# Reading a minibinder interface on a Nonlabens lipocalin

The surface this binder covers lies on a lipocalin family protein from Nonlabens sp. It is made mostly of strands and loops, with hydrophobic side chains set among acidic ones. The binder is a helical miniprotein of 75 residues that starts with its second and third helices against this surface.

Target sequence: MKKFIILFLAITATVFTTSCSDDDEVAPASIQGNWKLTAESEGGVALSLDDCELEQTVSFAAATGSLVILDDDTPPCTYEPLAFTYTLSGTNIEFNVTGIFSFTAQGVIEELTATSLRFRIISDSTDGPIEPGDIIVQTYARQ

Starting binder: DKEELRERVKRSFKLLLAADPGFNGIKLMRFMVKKWSKASPDDKEVLKEVFPELKEKFVEYKRERKAERERLRRR

All structures here are computed, and every verdict on binding is a prediction from a modeled interface, not a measurement. Each trial makes substitutions in the baseline, meaning the best binder so far, and is compared with it.

## Trial 1

What does N24T+I26M+K27E+M29F do to the starting design?

The set is predicted to be helpful and becomes the baseline. In helix 2, F29 keeps methionine's contacts with target L82, F101 and F103 and also reaches I69 and V97, suggesting that a ring fills this hydrophobic patch better. Binder M26 lies against target F103 and I121, as isoleucine does.

In the preceding loop, T24 rests on target D134 in place of a hydrogen bond to its backbone. K27E turns a salt bridge with target E42 into a pairing of like charges, so the overall gain may hide a cost. No single substitution can take the credit.

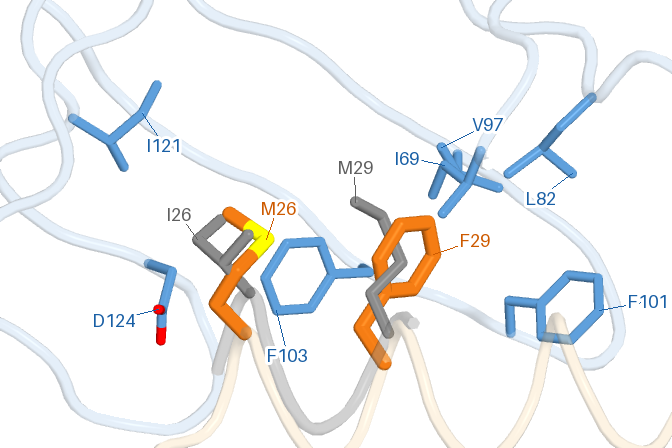
M29F and I26M, with old side chains in gray and new ones in orange, beside target I69, L82, V97, F101, F103 and I121 in blue. Only one of the repeated predictions is pictured each time, with dashes for its possible hydrogen bonds; some don't hold up in repeat predictions, and the text doesn't count them.

## Trial 2

How does R8A+L28F+W36T+R63E fare?

Its predicted effect is positive, and all four substitutions carry forward. In helix 2, the smaller T36 keeps tryptophan's contact with target I100 but gives up F101, while binder F28 just brushes target T126. Binder positions 8 and 63 have no lasting target contact before or after. Other contacts are lost, including the salt bridge from binder R30 to target E40, so the contacts do not explain the gain.

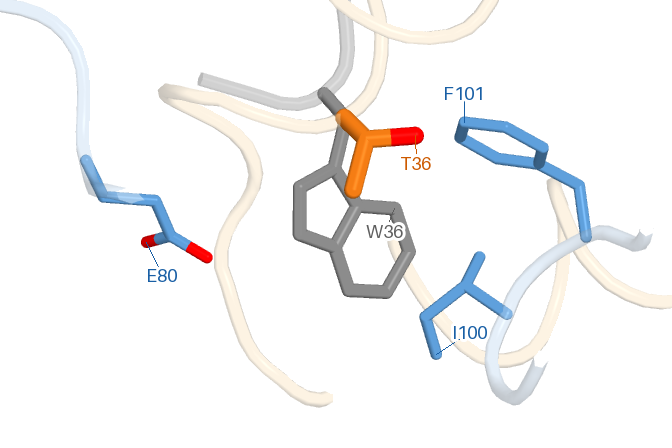
W36T beside target E80, I100 and F101.

## Trial 3

What follows from K62R+L72E, both in helix 3?

The pair is predicted to be harmless but no real help, so the baseline stays. R62 keeps lysine's salt bridge to target D127 and adds one to D134, as arginine's broad charged group allows. Binder R69 also pairs with target E131, while binder position 72 stays off the interface. Extra salt bridges need not pay, perhaps because exposed charges already interact well with water.

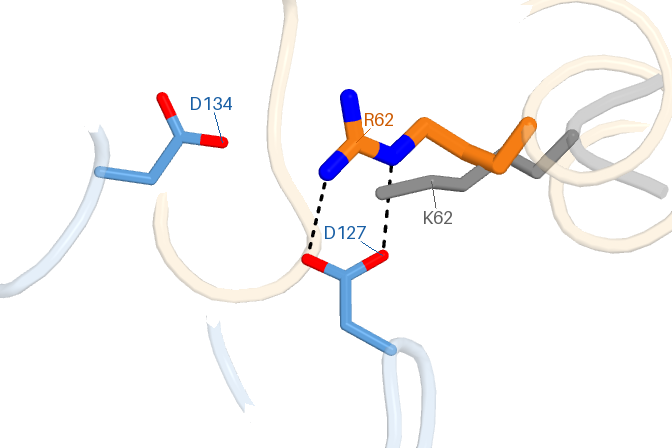
K62R with target D127 and D134.

## Trial 4

What is the effect of D20K+T24Q+M32Y+K62R?

It is predicted to be very harmful, and the set is dropped. In the baseline, binder T24 touches target D134, binder M32 lies against target F101 and F103, and binder K62 pairs with target D127; the binder's D20 has no regular partner. The variant cannot be placed reliably, so its contacts are unknown. Tyrosine's bulk and hydroxyl might fit poorly beside the phenylalanines, but the other substitutions could equally contribute.

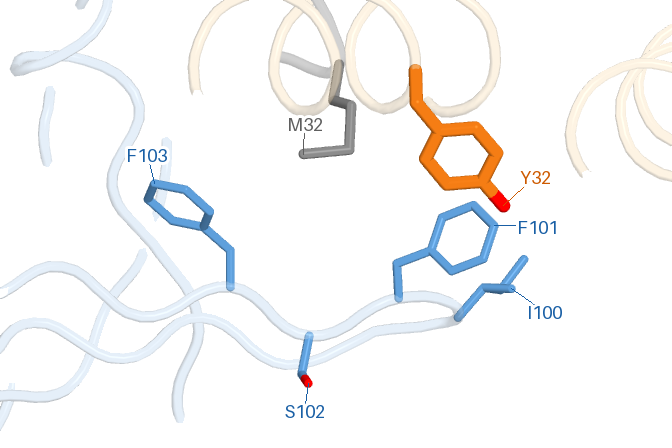
M32Y near target I100, F101, S102 and F103.

## Trial 5

How does the baseline respond to T24R+M32V+K34Y+K44H?

The predicted effect is strongly negative, and nothing is kept. Binder R24 leaves target D134 for a salt bridge with target E42. The shorter V32 retains target F101 but loses F103, and H44 in helix 3 retains target I100 but loses lysine's salt bridge to target E80. Binder position 34 only grazes the target either way. The whole binder shifts, and its F29 loses target I69 and F101 while gaining V97. Disturbed hydrophobic packing may outweigh the new contacts.

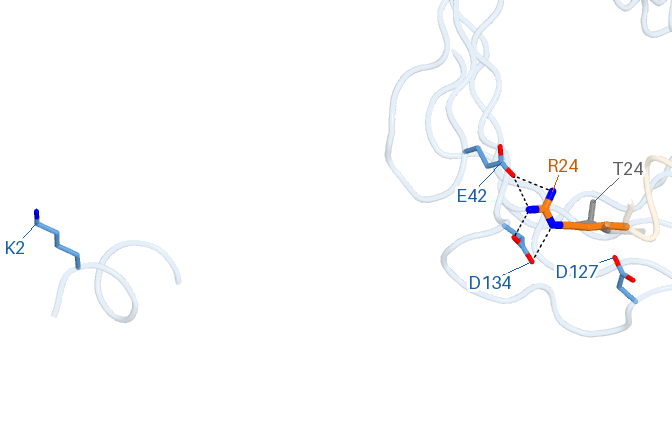
T24R with target E42, D127 and D134.

## Trial 6

What happens with R30K+K55I?

This pair is predicted to be helpful and joins the baseline. In helix 2, R30 only skims target Q56, I69 and D71, whereas K30 forms a salt bridge with target E40. In helix 3, position 55 remains marginal, now lightly touching target F101 and S102. Elsewhere, binder F28, F29 and R69 gain contacts with target T126, V97 and E131, respectively. A better placed positive charge is a plausible reason, though neither substitution is tested alone.

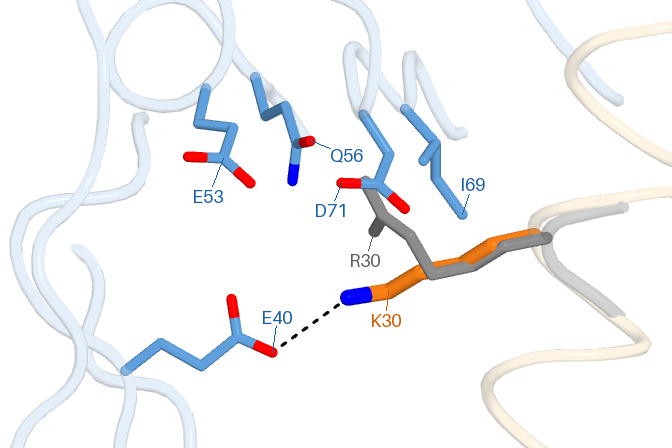
R30K among target E40, Q56, I69 and D71.

## Trial 7

Where does G22N+S37A leave the design?

The predicted effect is about neutral, and the baseline stands. Binder position 22, in a loop, has no sustained target contact in either form. In helix 2, S37A exchanges a faint touch on target E80 for packing against Y79. Serine's hydroxyl seems dispensable in this setting.

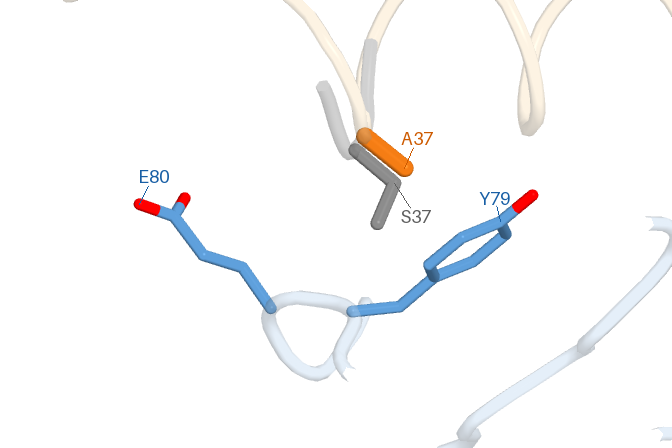
S37A beside target Y79 and E80.

## Trial 8

What comes of F29R+K34D+S37T+L47I?

The combination is predicted to be very harmful and is discarded. Baseline F29 nestles among target L67, I69, L82, V97, F101 and F103, and binder K34 rests against target D71. Binder S37 and L47 make only glancing contacts. The variant has no dependable modeled position, so any explanation is inference: arginine would bring a charge into an oily patch, and aspartate would face another acid.

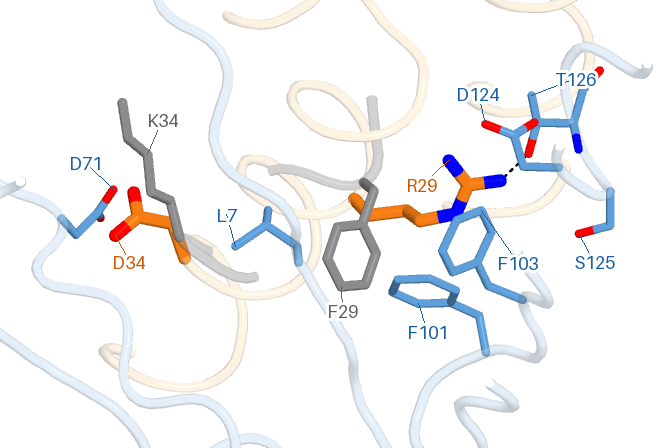
F29R and K34D with target D71, F101, F103 and D124.

## Trial 9

What does S37A+K62R do?

The predicted effect is strongly negative, so the baseline is unchanged. Binder A37 sits more closely against target E80 than serine does, and binder R62 again bridges to target D134 as well as D127. Although binder V33 gains target L82, binder F28, F29 and F51 lose target T126, L67 and I100, respectively.

That lost aromatic packing may matter, but it hardly explains so large a drop. Each substitution appears earlier in a harmless pair, K62R on an older baseline, so tolerance in one setting need not transfer to another.

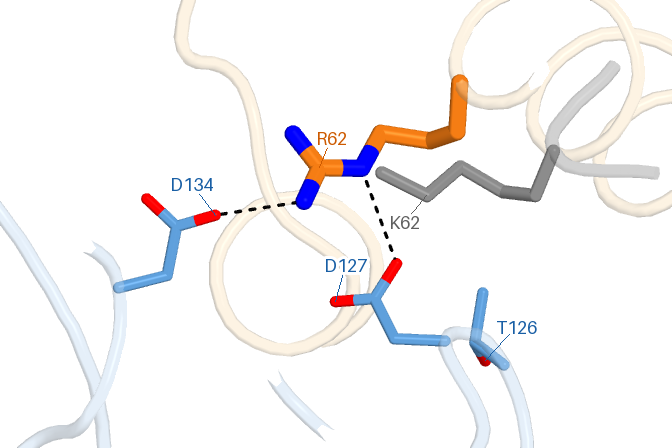
K62R near target T126, D127 and D134.

## Trial 10

How does F29I+V33Q+T36R+K62Y compare with the baseline?

It is predicted to be very harmful and is set aside. Of phenylalanine's partners, I29 keeps only target F101 and F103. V33Q trades packing against target I69 and F101 for a hydrogen bond to the target's E80 backbone. Binder R36 keeps target I100, adding a salt bridge to E80 and a hydrogen bond to the P81 backbone. Binder Y62 replaces the salt bridge to target D127 with packing and a backbone hydrogen bond. The new polar contacts apparently cannot make up for thinner hydrophobic coverage.

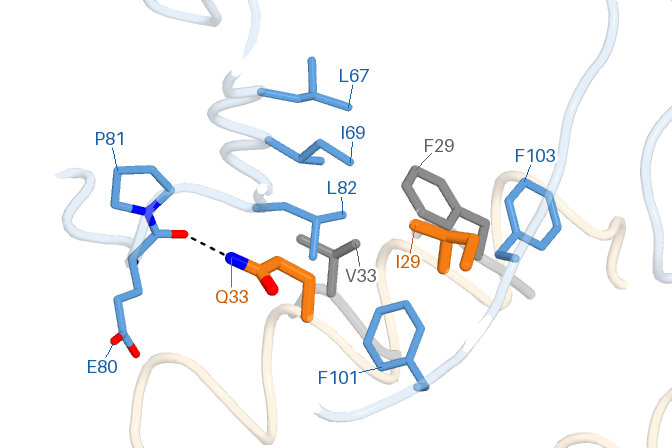
F29I and V33Q among target L67, I69, E80, L82, F101 and F103.

## Trial 11

What is the result of F29M+K38N+K44F+K62L?

A large negative effect is predicted, and the baseline holds. The variant's placement is too uncertain to read contacts from. K44F and K62L remove the charges that pair with target E80 and D127, while F29M restores the starting side chain, which covers less of the hydrophobic patch in the original design. Binder K38 only grazes target D72 and T74, making the other losses likelier causes.

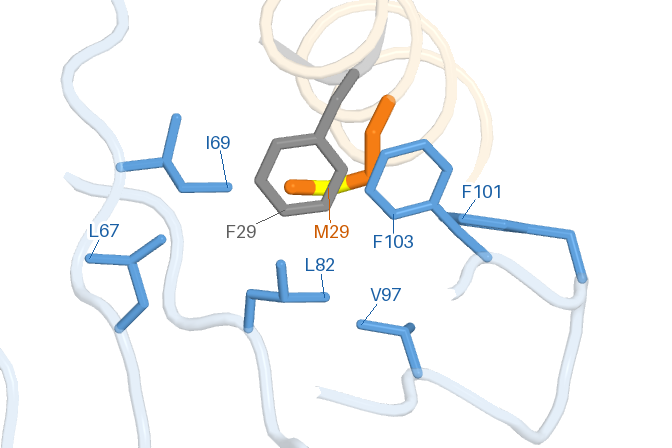
F29M with target L67, I69, L82, V97, F101 and F103.

## Trial 12

Which way does A18K+F51L move the prediction?

The pair is predicted to be very harmful and is not adopted. Position 18, in helix 1, stays clear of the target. In helix 3, F51 spans target I100 and F101, but the smaller leucine reaches only F101. Salt bridges from binder K44 and R69 to target E80 and E131 also disappear, although binder S37 gains a hydrogen bond to target D71. The ring may help seat helix 3, but an indirect effect of A18K cannot be excluded.

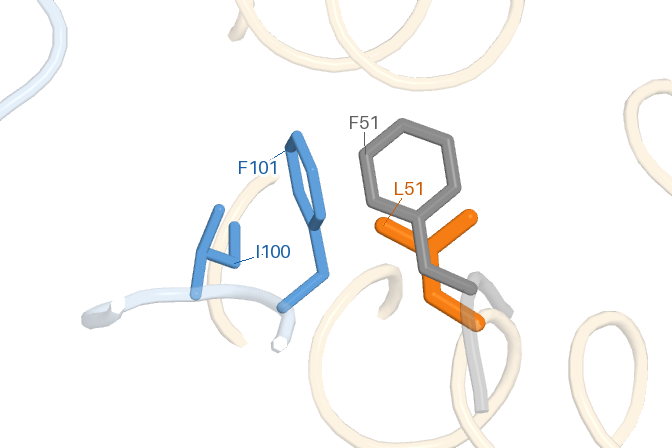
F51L beside target I100 and F101.

## Trial 13

What happens when helix 2 receives G25H+M26Q+F29V+T36F?

The predicted effect is strongly negative, and the set is rejected. In the baseline, the backbone of binder G25 hydrogen bonds to target D127, while binder M26 and T36 touch target F103 and I100, respectively. No trustworthy arrangement emerges for the variant. Histidine might crowd the close backbone approach, glutamine makes a hydrophobic contact position polar, and valine has far less reach than the F29 ring.

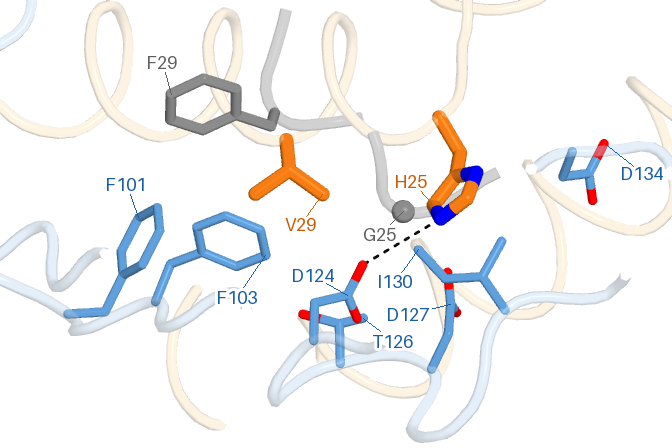
F29V and G25H with target F101, F103, T126 and D127.

## Trial 14

How does F28L+F29Y+M32Q+K38E turn out?

These substitutions are together predicted to be very harmful, and none carries forward. How the variant would sit is unresolved. F29Y would add a hydroxyl to the hydrophobic patch, and M32Q would put an amide against target F101; both groups are costly to bury without partners. F28L also removes the ring lying on target T126, and K38E brings an acid near target D72. Any of these could contribute.

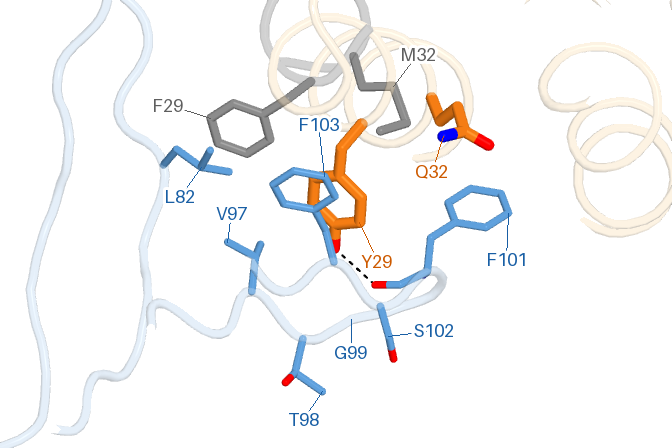
F29Y and M32Q with target L82, V97, F101 and F103.

## Trial 15

What does E7R+K14E+T36I+E68R bring?

It is predicted to be harmful, and the baseline remains. Binder I36 keeps threonine's contact with target I100 and adds F101, which does not explain the decline. Binder positions 7 and 14, in helix 1, and 68, in helix 3, form no persistent target contacts before or after. Their charge reversals might instead affect the binder's own fold.

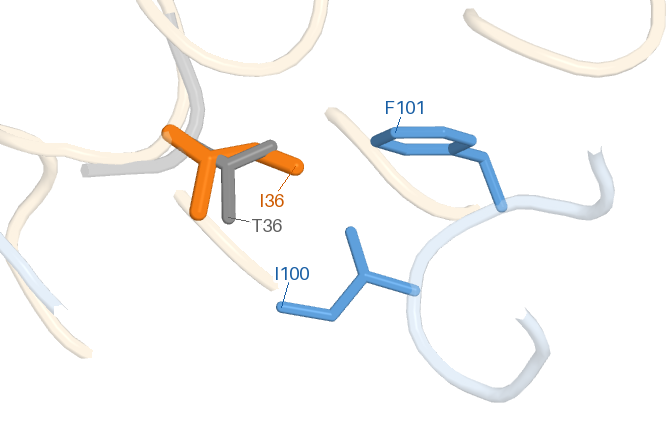
T36I next to target I100 and F101.

## Trial 16

What is predicted for G25E+M32Q+K34R+K48M?

The predicted effect is strongly negative, leaving the baseline in place. The variant cannot be positioned with confidence. Judging from the baseline, G25E would add bulk and negative charge where the binder backbone meets target D127, and M32Q would make the contact with target F101 more polar. K34R and K48M alter side chains that rest on target D71 and I100, so the cause is not isolated.

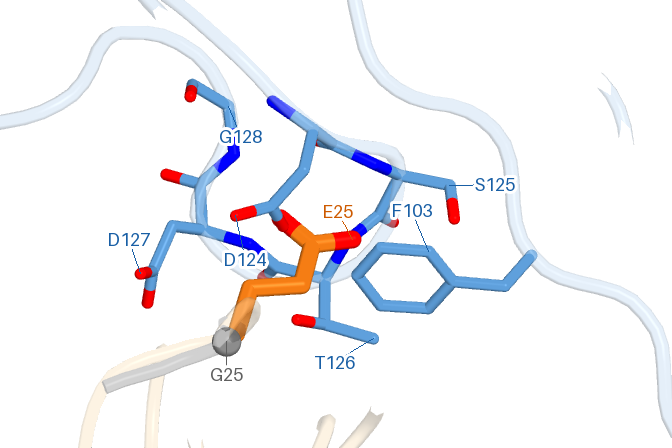
G25E, with the variant laid onto the baseline's pose, near target F103, D124, T126 and D127.

## What this target wants from a binder

The best design is the one from trial 6, which carries the substitutions of trials 1, 2 and 6. It is predicted to be far better than the start, and its interface is modeled with confidence.

Final binder: DKEELREAVKRSFKLLLAADPGFTGMEFFKFMVKKTSKASPDDKEVLKEVFPELIEKFVEYKEERKAERERLRRR

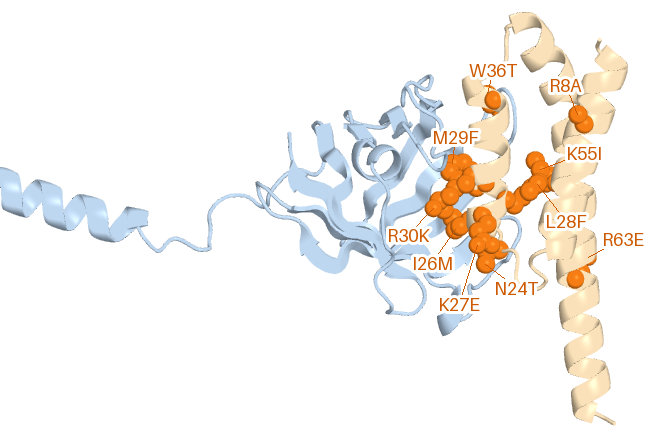
The whole final complex, with the target in pale blue, the binder in pale orange and side chains that differ from the start as orange spheres.

The predictions favor a hydrophobic center on helix 2, with phenylalanine at position 29 covering target L67, I69, L82, V97, F101 and F103. Every variant that replaces this ring fares far worse, though always with other substitutions present. Around it, they favor nonpolar side chains: binder M26 on target F103, binder M32 and V33 on target F101, and an aromatic F51 from helix 3 across target I100 and F101. Binder F28, F58 and V59 cover target T126, and a small threonine suffices at binder position 36.

At the acidic rim, the favored design pairs binder K30, K44, K62 and R69 with target E40, E80, D127 and E131, respectively. It keeps glycine at binder position 25, where the backbone approaches target D127. Binder E27 remains close to target E42, a like-charge pairing that is tolerated but not shown to help.

The predictions argue against shrinking the central aromatic side chains, putting polar or charged groups into the hydrophobic patch, and enlarging G25. Extra salt bridges bring no assured benefit, and variants that gain them while losing central packing are predicted to bind worse.